Mutations in a helical minibinder against Ralstonia acyl carrier protein

The acyl carrier protein of Ralstonia presents a surface on which small nonpolar side chains, exposed backbone and charged groups lie close together. A binder has to cover that surface while compensating for any water it strips from polar atoms. The designs here are variants of a 71-residue helical minibinder. All structures and outcomes come from computed predictions, and none from measurement.

Target sequence: MTATITVQGARPHPTTSSLDEAAIRHWLTAHVASLLEQPEDSIDPALSFSYFGLDSVAAVGLSGDLESLLGRKLPATLTWDFPTIELLARHLAQD

Starting binder sequence: SRFRELAEGMLGMVFYVRDANLSPEEIYALSREFSRTSEAARAAARTPRERNIHRNLTRTFLDHAEEKLSQ

Co-folded model of the target and the binder:
């Protein structure tokens, strides 16, 4: 059985190596909860990282964590430009 | 901590080089100050996470400085 249900003509690819917006949002929610040592259900993805008390240096660290997840370079200022989990996940799921 | 203070200073300089209307001379001066702070932060970093933060801040600053100098 192939690892993907997505079929594209002559190029079947597994979709599990590509993260969509929902997957990124879920990962971010769990990861932010872990960084703050809080339950996942206390993390509202519509509220800002600063609302949760994520300090500036930790926020830069989050950009690095996302680079590892996605395999792409991201600026240190990422979470100031996209200051909620929802906005950031939507941004990262685009190209 | 010493690393955290230095990283906050680097971050401030990243925002400044990105957002302020700086002449090339001002960008070079800022880059020299950034380089000093970056070297001190590199020396203060104790964990892989801190080293990653330092690397990302440094790359982001240099990218913005290069972009501004090319305009």

Each design is made from, and compared with, the best one so far, called the template. Mutations always belong to the binder, and target residues are identified as such.

The first design carries G9A, at a position in helix 1 that has no steady contact with the target. Predicted binding stays about where it was. Alanine makes no lasting contact either, and although it generally suits a helix better than glycine, no benefit shows here. The starting binder remains the template.

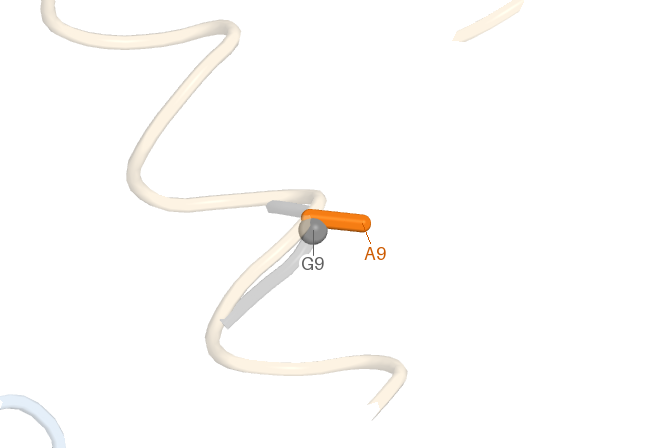
Close-up of G9A, with the old side chain gray and the new one orange; target residues, blue in close-ups, are too distant to be drawn. These views use one predicted model apiece and draw its polar contacts as dashes; a bond that most other predictions lack is treated as absent in the text.

P48G and N52Q are made together in helix 3, where P48 has no steady target contact and N52 only grazes target G64. Set against the template, this variant is predicted to be a stronger binder, and it becomes the new template. Q52 rests against target G64, while G48 stays out of contact. The longer amide may reach a surface that glycine leaves open, but removing the proline could also adjust the start of the helix, so neither mutation can be credited alone.

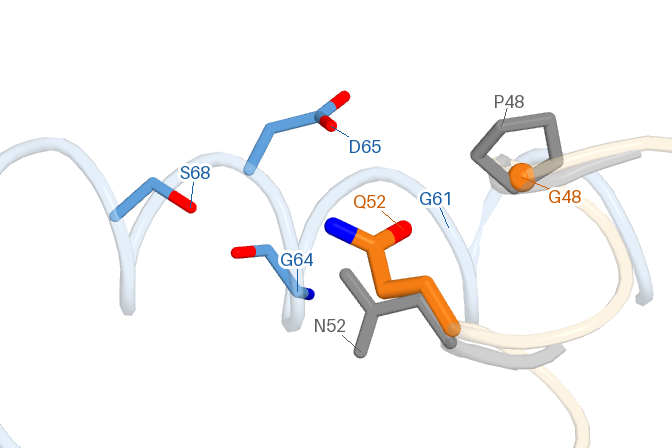
Close-up of N52Q and P48G with target G61, G64, D65 and S68.

E8Q and Y16L both fall in helix 1. E8 lies against target V57, and Y16 has no regular partner on the target. Given this pair, the model expects essentially unaltered binding, and the template is kept. Q8 only brushes target S56 and V57, L16 stays clear, and binder R18 gains a hydrogen bond to target T77. The charge at position 8 appears dispensable.

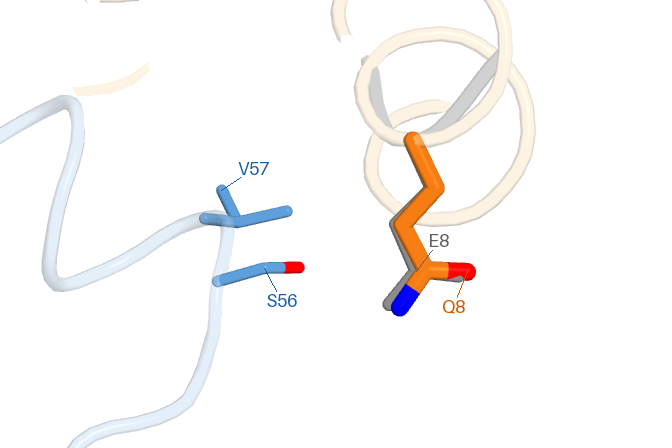
Close-up of E8Q with target S56 and V57.

T60N replaces a helix 3 threonine that sits against target P75 and A76 and hydrogen-bonds to the backbone of the latter. The binder bearing it is predicted to hold the target far less well than the template. N60 keeps those contacts and binder R18 gains a hydrogen bond to target T77, but target A76 loses its hydrogen bond with binder N56 and its packing with binder L57. Binder R59 also comes near the like charge of target K73. Asparagine seems to disturb how its neighbours meet this target loop.

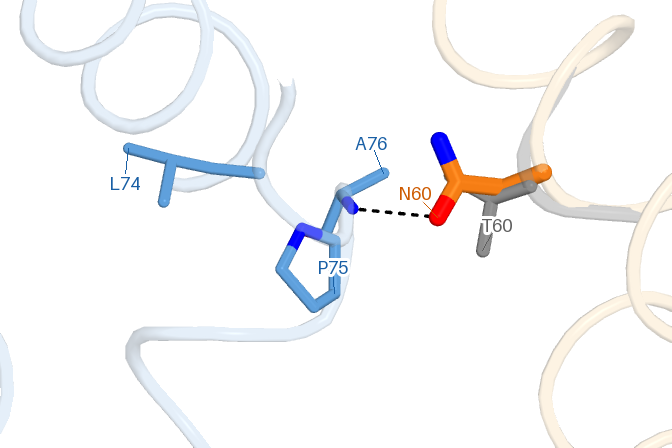
Close-up of T60N with target L74, P75 and A76.

F15Y adds a hydroxyl to the helix 1 ring that lies against target T77 and W80. The computed consequence is greatly weakened binding. Y15 touches the same residues, so the contacts do not explain the loss. One possibility is that the hydroxyl is partly buried without a hydrogen-bond partner.

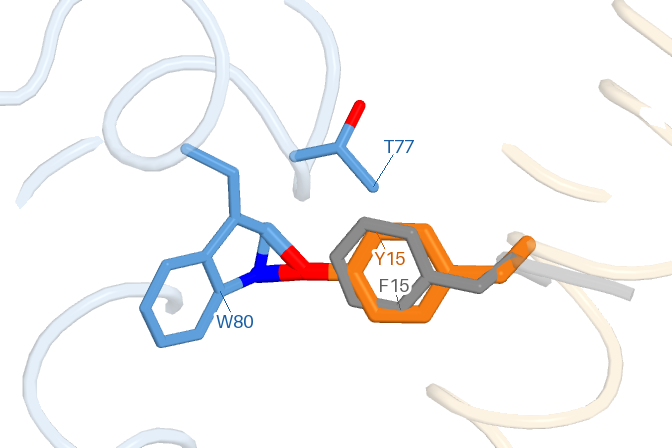
Close-up of F15Y with target T77 and W80.

The next design combines R4Y and T60K. R4, in helix 1, forms a salt bridge with target D55 and leans on target V57, while T60 meets the target loop at P75 and A76. Predicted binding drops sharply. The model cannot place this binder reliably, so no new contacts can be described. A long, charged lysine may fit poorly in the threonine's place, though its effect cannot be separated from that of R4Y.

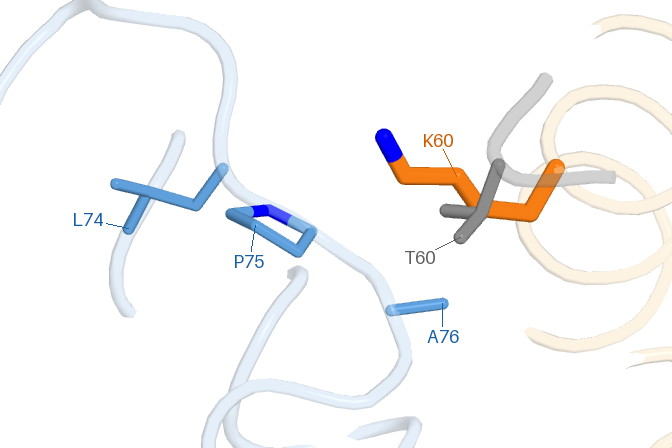
Close-up of T60K with target L74, P75 and A76.

R49E and L57K alter the charges along helix 3. R49 covers target G61 and pairs with target D65, and L57 contacts target V60 and A76. Relative to the template, the variant is modelled as a far weaker binder, and its position on the target is uncertain. Glutamate facing an aspartate and lysine entering a nonpolar patch are both plausible causes.

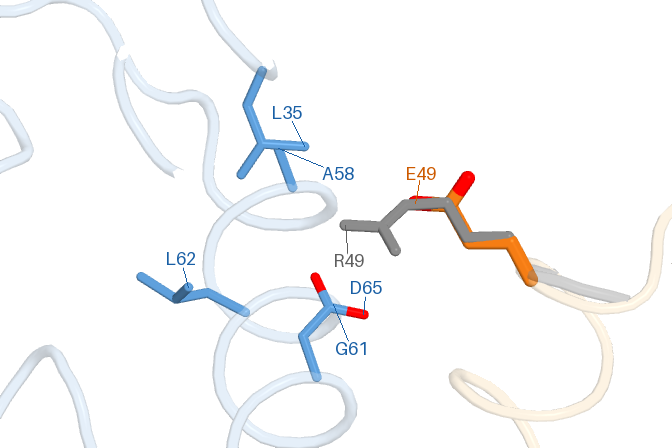
Close-up of R49E, with the variant laid onto the template's pose, near target L35, A58, G61, L62 and D65.

T60I keeps the branching of the threonine that packs with target P75 and A76 and bonds to the backbone there, but removes its hydroxyl. The model expects much diminished binding. I60 retains only the packing with target A76, which loses its contacts with binder N56 and L57. Binder R59 nears the positive charge of target K73, and binder L11 picks up target S56. Taken with T60N, this suggests that the position needs both compactness and a hydrogen-bonding group.

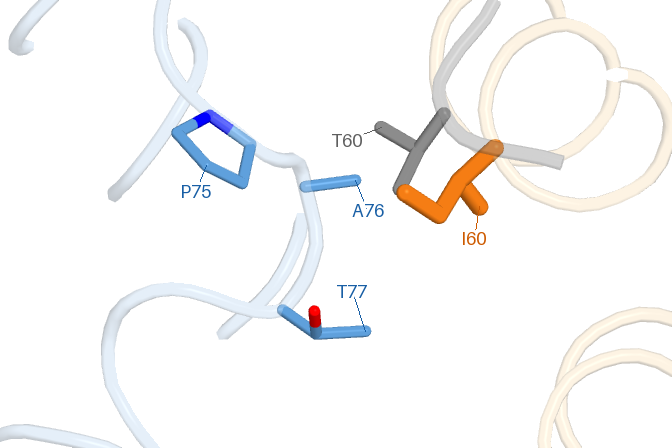
Close-up of T60I with target P75, A76 and T77.

R4T and F15E change two helix 1 residues, the arginine that meets target D55 and V57 and the ring that meets target T77 and W80. The resulting binder is predicted to stick far less well than the template. T4 merely skims target V57, E15 hardly reaches target W80, and the salt bridge from binder R18 to target D81 is lost. Trading a nonpolar ring for a carboxylate is a likely contributor, given the sensitivity seen with F15Y, but R4T may share the cost.

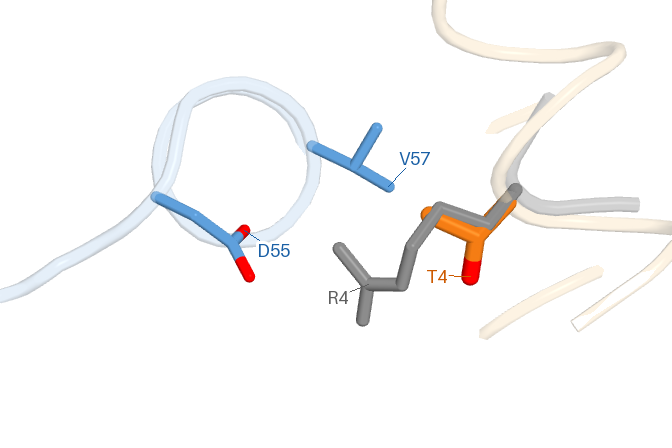
Close-up of R4T with target D55 and V57.

E8D shortens the acidic side chain that lies against target V57. The predicted result is weakened binding. D8 makes only glancing contact with target S56 and V57. Because Q8 gave up the same packing with no evident cost, that loss alone does not account for the outcome.

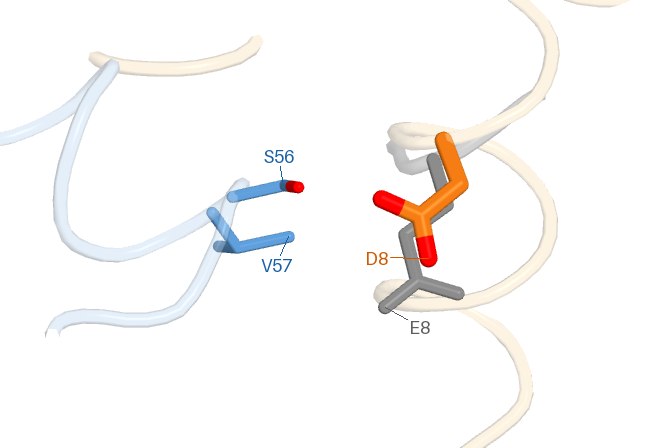
Close-up of E8D with target S56 and V57.

F15Y is next paired with R59I. F15 contacts target T77 and W80, while R59, in helix 3, forms a salt bridge with target E67, lies along target K73 and hydrogen-bonds to the backbone of target L74. Computed binding falls steeply. Y15 keeps its neighbours, but I59 has only a faint contact with target K73. New contacts from binder L11, R18 and D63 to target S56, T77 and K73, respectively, do not compensate. F15Y causes a large loss by itself, so the cost of R59I is unresolved.

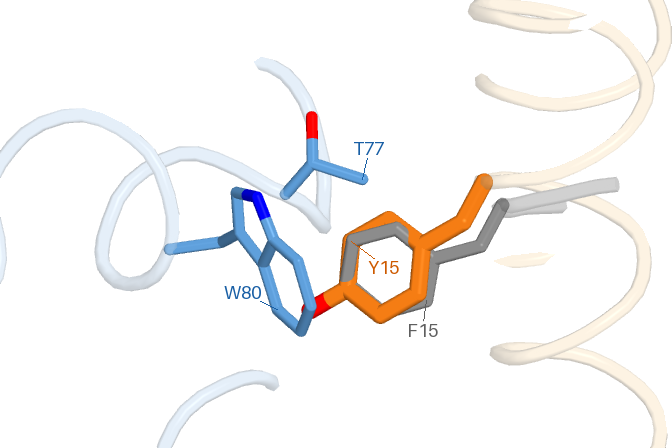
Close-up of F15Y with target T77 and W80.

N56L replaces a helix 3 asparagine that touches target A76 and hydrogen-bonds to its backbone. Compared with the template, the variant is predicted to bind more strongly. L56 gives up the hydrogen bond and nestles against target S63 and A76. Leucine probably fills this space well and is cheaper to remove from water than an amide. This design, carrying P48G, N52Q and N56L, becomes the template.

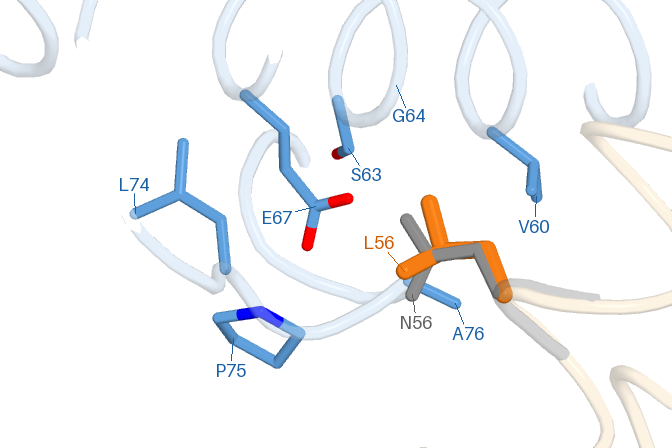
Close-up of N56L with target V60, S63, G64, E67, L74, P75 and A76.

E8D is now made on this template, in which E8 only grazes target V57. The model expects roughly unaltered binding, and the mutation is not kept. D8 again brushes target S56 and V57. Its earlier penalty does not recur, which suggests that the effect of this peripheral position depends on the rest of the interface.

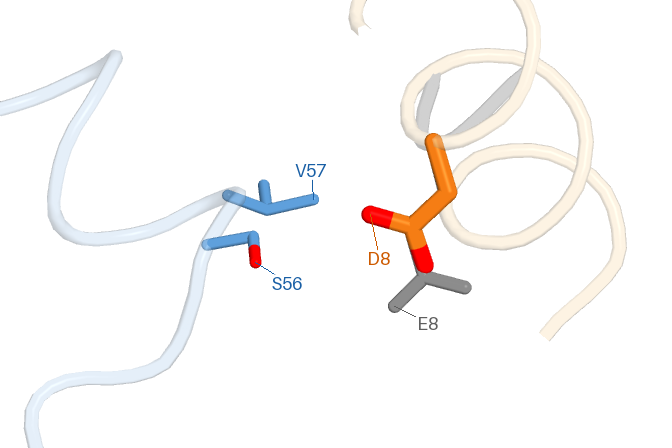
Close-up of E8D with target S56 and V57.

L57A trims the helix 3 leucine that rests on target V60 and A76. The binder carrying it is predicted to hold the target far more weakly than the template. A57 loses target V60 and scarcely reaches target A76. With no other mutation present, the likely cause is a gap in the nonpolar centre of the interface.

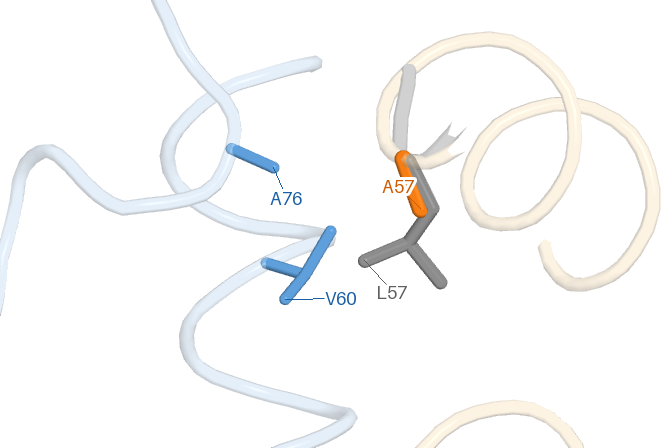
Close-up of L57A with target V60 and A76.

E8Q, this time alone, neutralizes the glutamate that lightly touches target V57. The modelled consequence is preserved binding, and the template stands. Q8 skims target S56 and V57, again suggesting that a negative charge here contributes little.

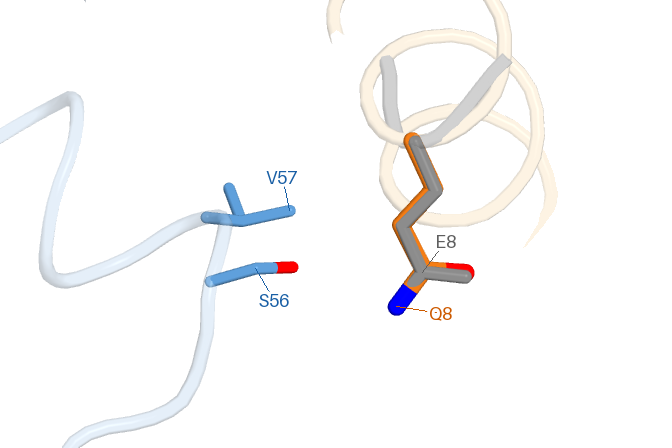
Close-up of E8Q with target S56 and V57.

L56F puts an aromatic ring in place of the leucine that contacts target S63 and A76. Predicted binding goes down by a large margin. F56 keeps those neighbours and adds target G64, L74 and P75. However, binder Q52 loses its packing and hydrogen bond with target G64, binder I53 leaves target V60, and binder R59 approaches the like charge of target K73. The ring is probably too bulky, making its own contacts at the expense of those around it.

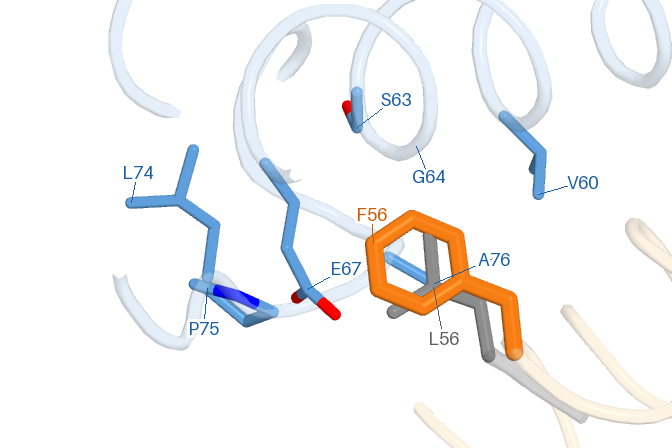
Close-up of L56F with target V60, S63, G64, E67, L74, P75 and A76.

A7G and R18H lie in helix 1, where A7 just reaches target V57 and R18 forms a salt bridge with target D81. Given both, the model expects diminished binding. G7 remains marginal and H18 has no steady contact. Binder R4 also slips off target V57, and binder R59 nears the charge of target K73. The lost salt bridge and a helix loosened by glycine could each contribute.

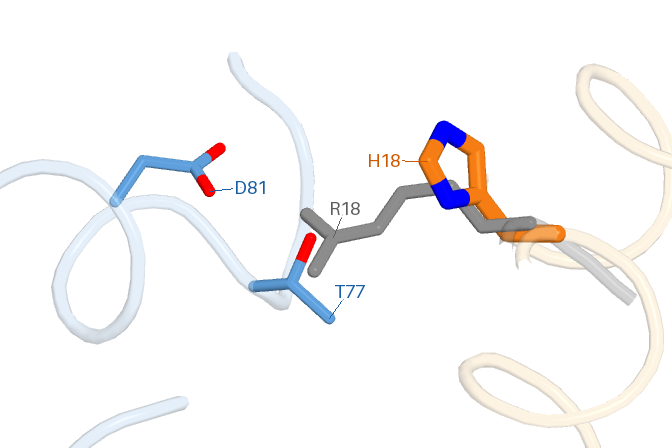
Close-up of R18H with target T77 and D81.

T47S changes a binder loop residue with no steady target contact, and the accompanying Q52N shortens the glutamine that rests on target G64 and hydrogen-bonds to its backbone. This binder is predicted to stick about as well as the template, which is retained. N52 only grazes target G64, while binder R55 gains a salt bridge with target E67. Either the new pairing offsets the loss, or glutamine matters less than its contacts imply.

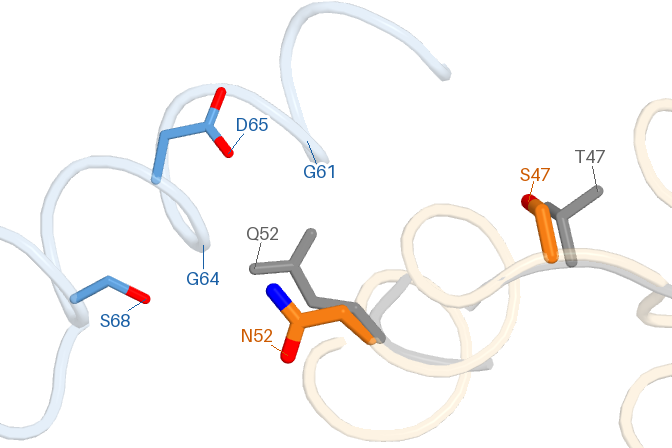
Close-up of Q52N and T47S with target G61, G64, D65 and S68.

R4N and R49S remove the arginines that pair with target D55 and D65 and lie against target V57 and G61, respectively. The computed effect is largely preserved binding, and the template is unchanged. N4 still contacts target V57, whereas S49 has no lasting partner. These salt bridges appear to add little net stability, perhaps because water competes for the charged groups.

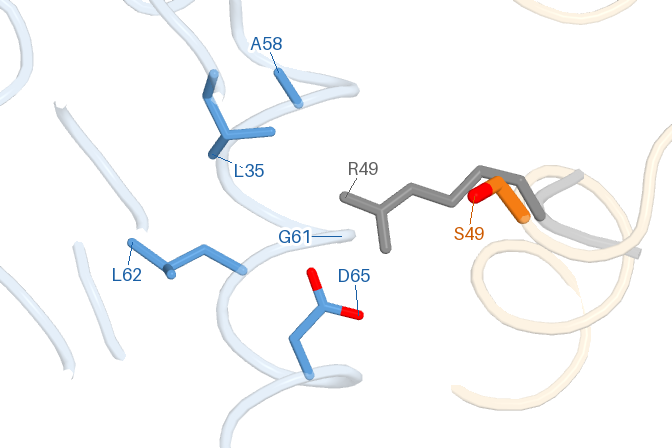
Close-up of R49S with target L35, A58, G61, L62 and D65.

The best design overall carries P48G, N52Q and N56L. It is predicted to bind far better than the starting binder, and its interface is modelled with confidence.

Final binder sequence: SRFRELAEGMLGMVFYVRDANLSPEEIYALSREFSRTSEAARAAARTGRERQIHRLLTRTFLDHAEEKLSQ

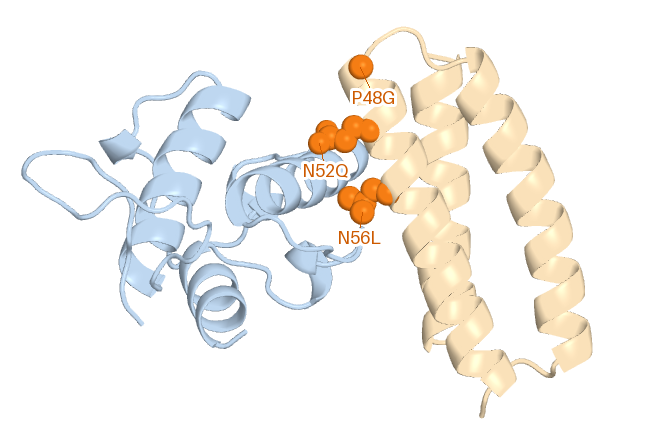
The whole final complex, with the target pale blue, the binder pale orange and the side chains that differ from the start as orange spheres.

The predictions favor a binder that lays closely fitted nonpolar side chains over target V60, A76 and W80. On binder helix 3, position 56 does better with leucine than with asparagine or the larger phenylalanine, and position 57 needs more bulk than alanine offers, as leucine provides. Binder position 60 favors threonine, a compact residue that can hydrogen-bond to the target backbone. On helix 1, position 15 favors phenylalanine against target T77 and W80. Binder L11 and I53 complete this surface, although neither is varied.

The surrounding polar contacts are less clear-cut. Binder R18 and R59, which pair with target D81 and E67, are reasonable to keep, though neither is tested alone. Binder Q52 and the arginines at 4 and 49 can give way to small neutral polar residues in the combinations examined, and position 8 needs no charge. The predictions argue against an added hydroxyl at binder position 15, excess bulk at 56, a cavity at 57 and larger residues at 60. More tentatively, since the evidence comes from paired mutations, they also disfavor charges in the nonpolar centre and an acidic residue facing target D65.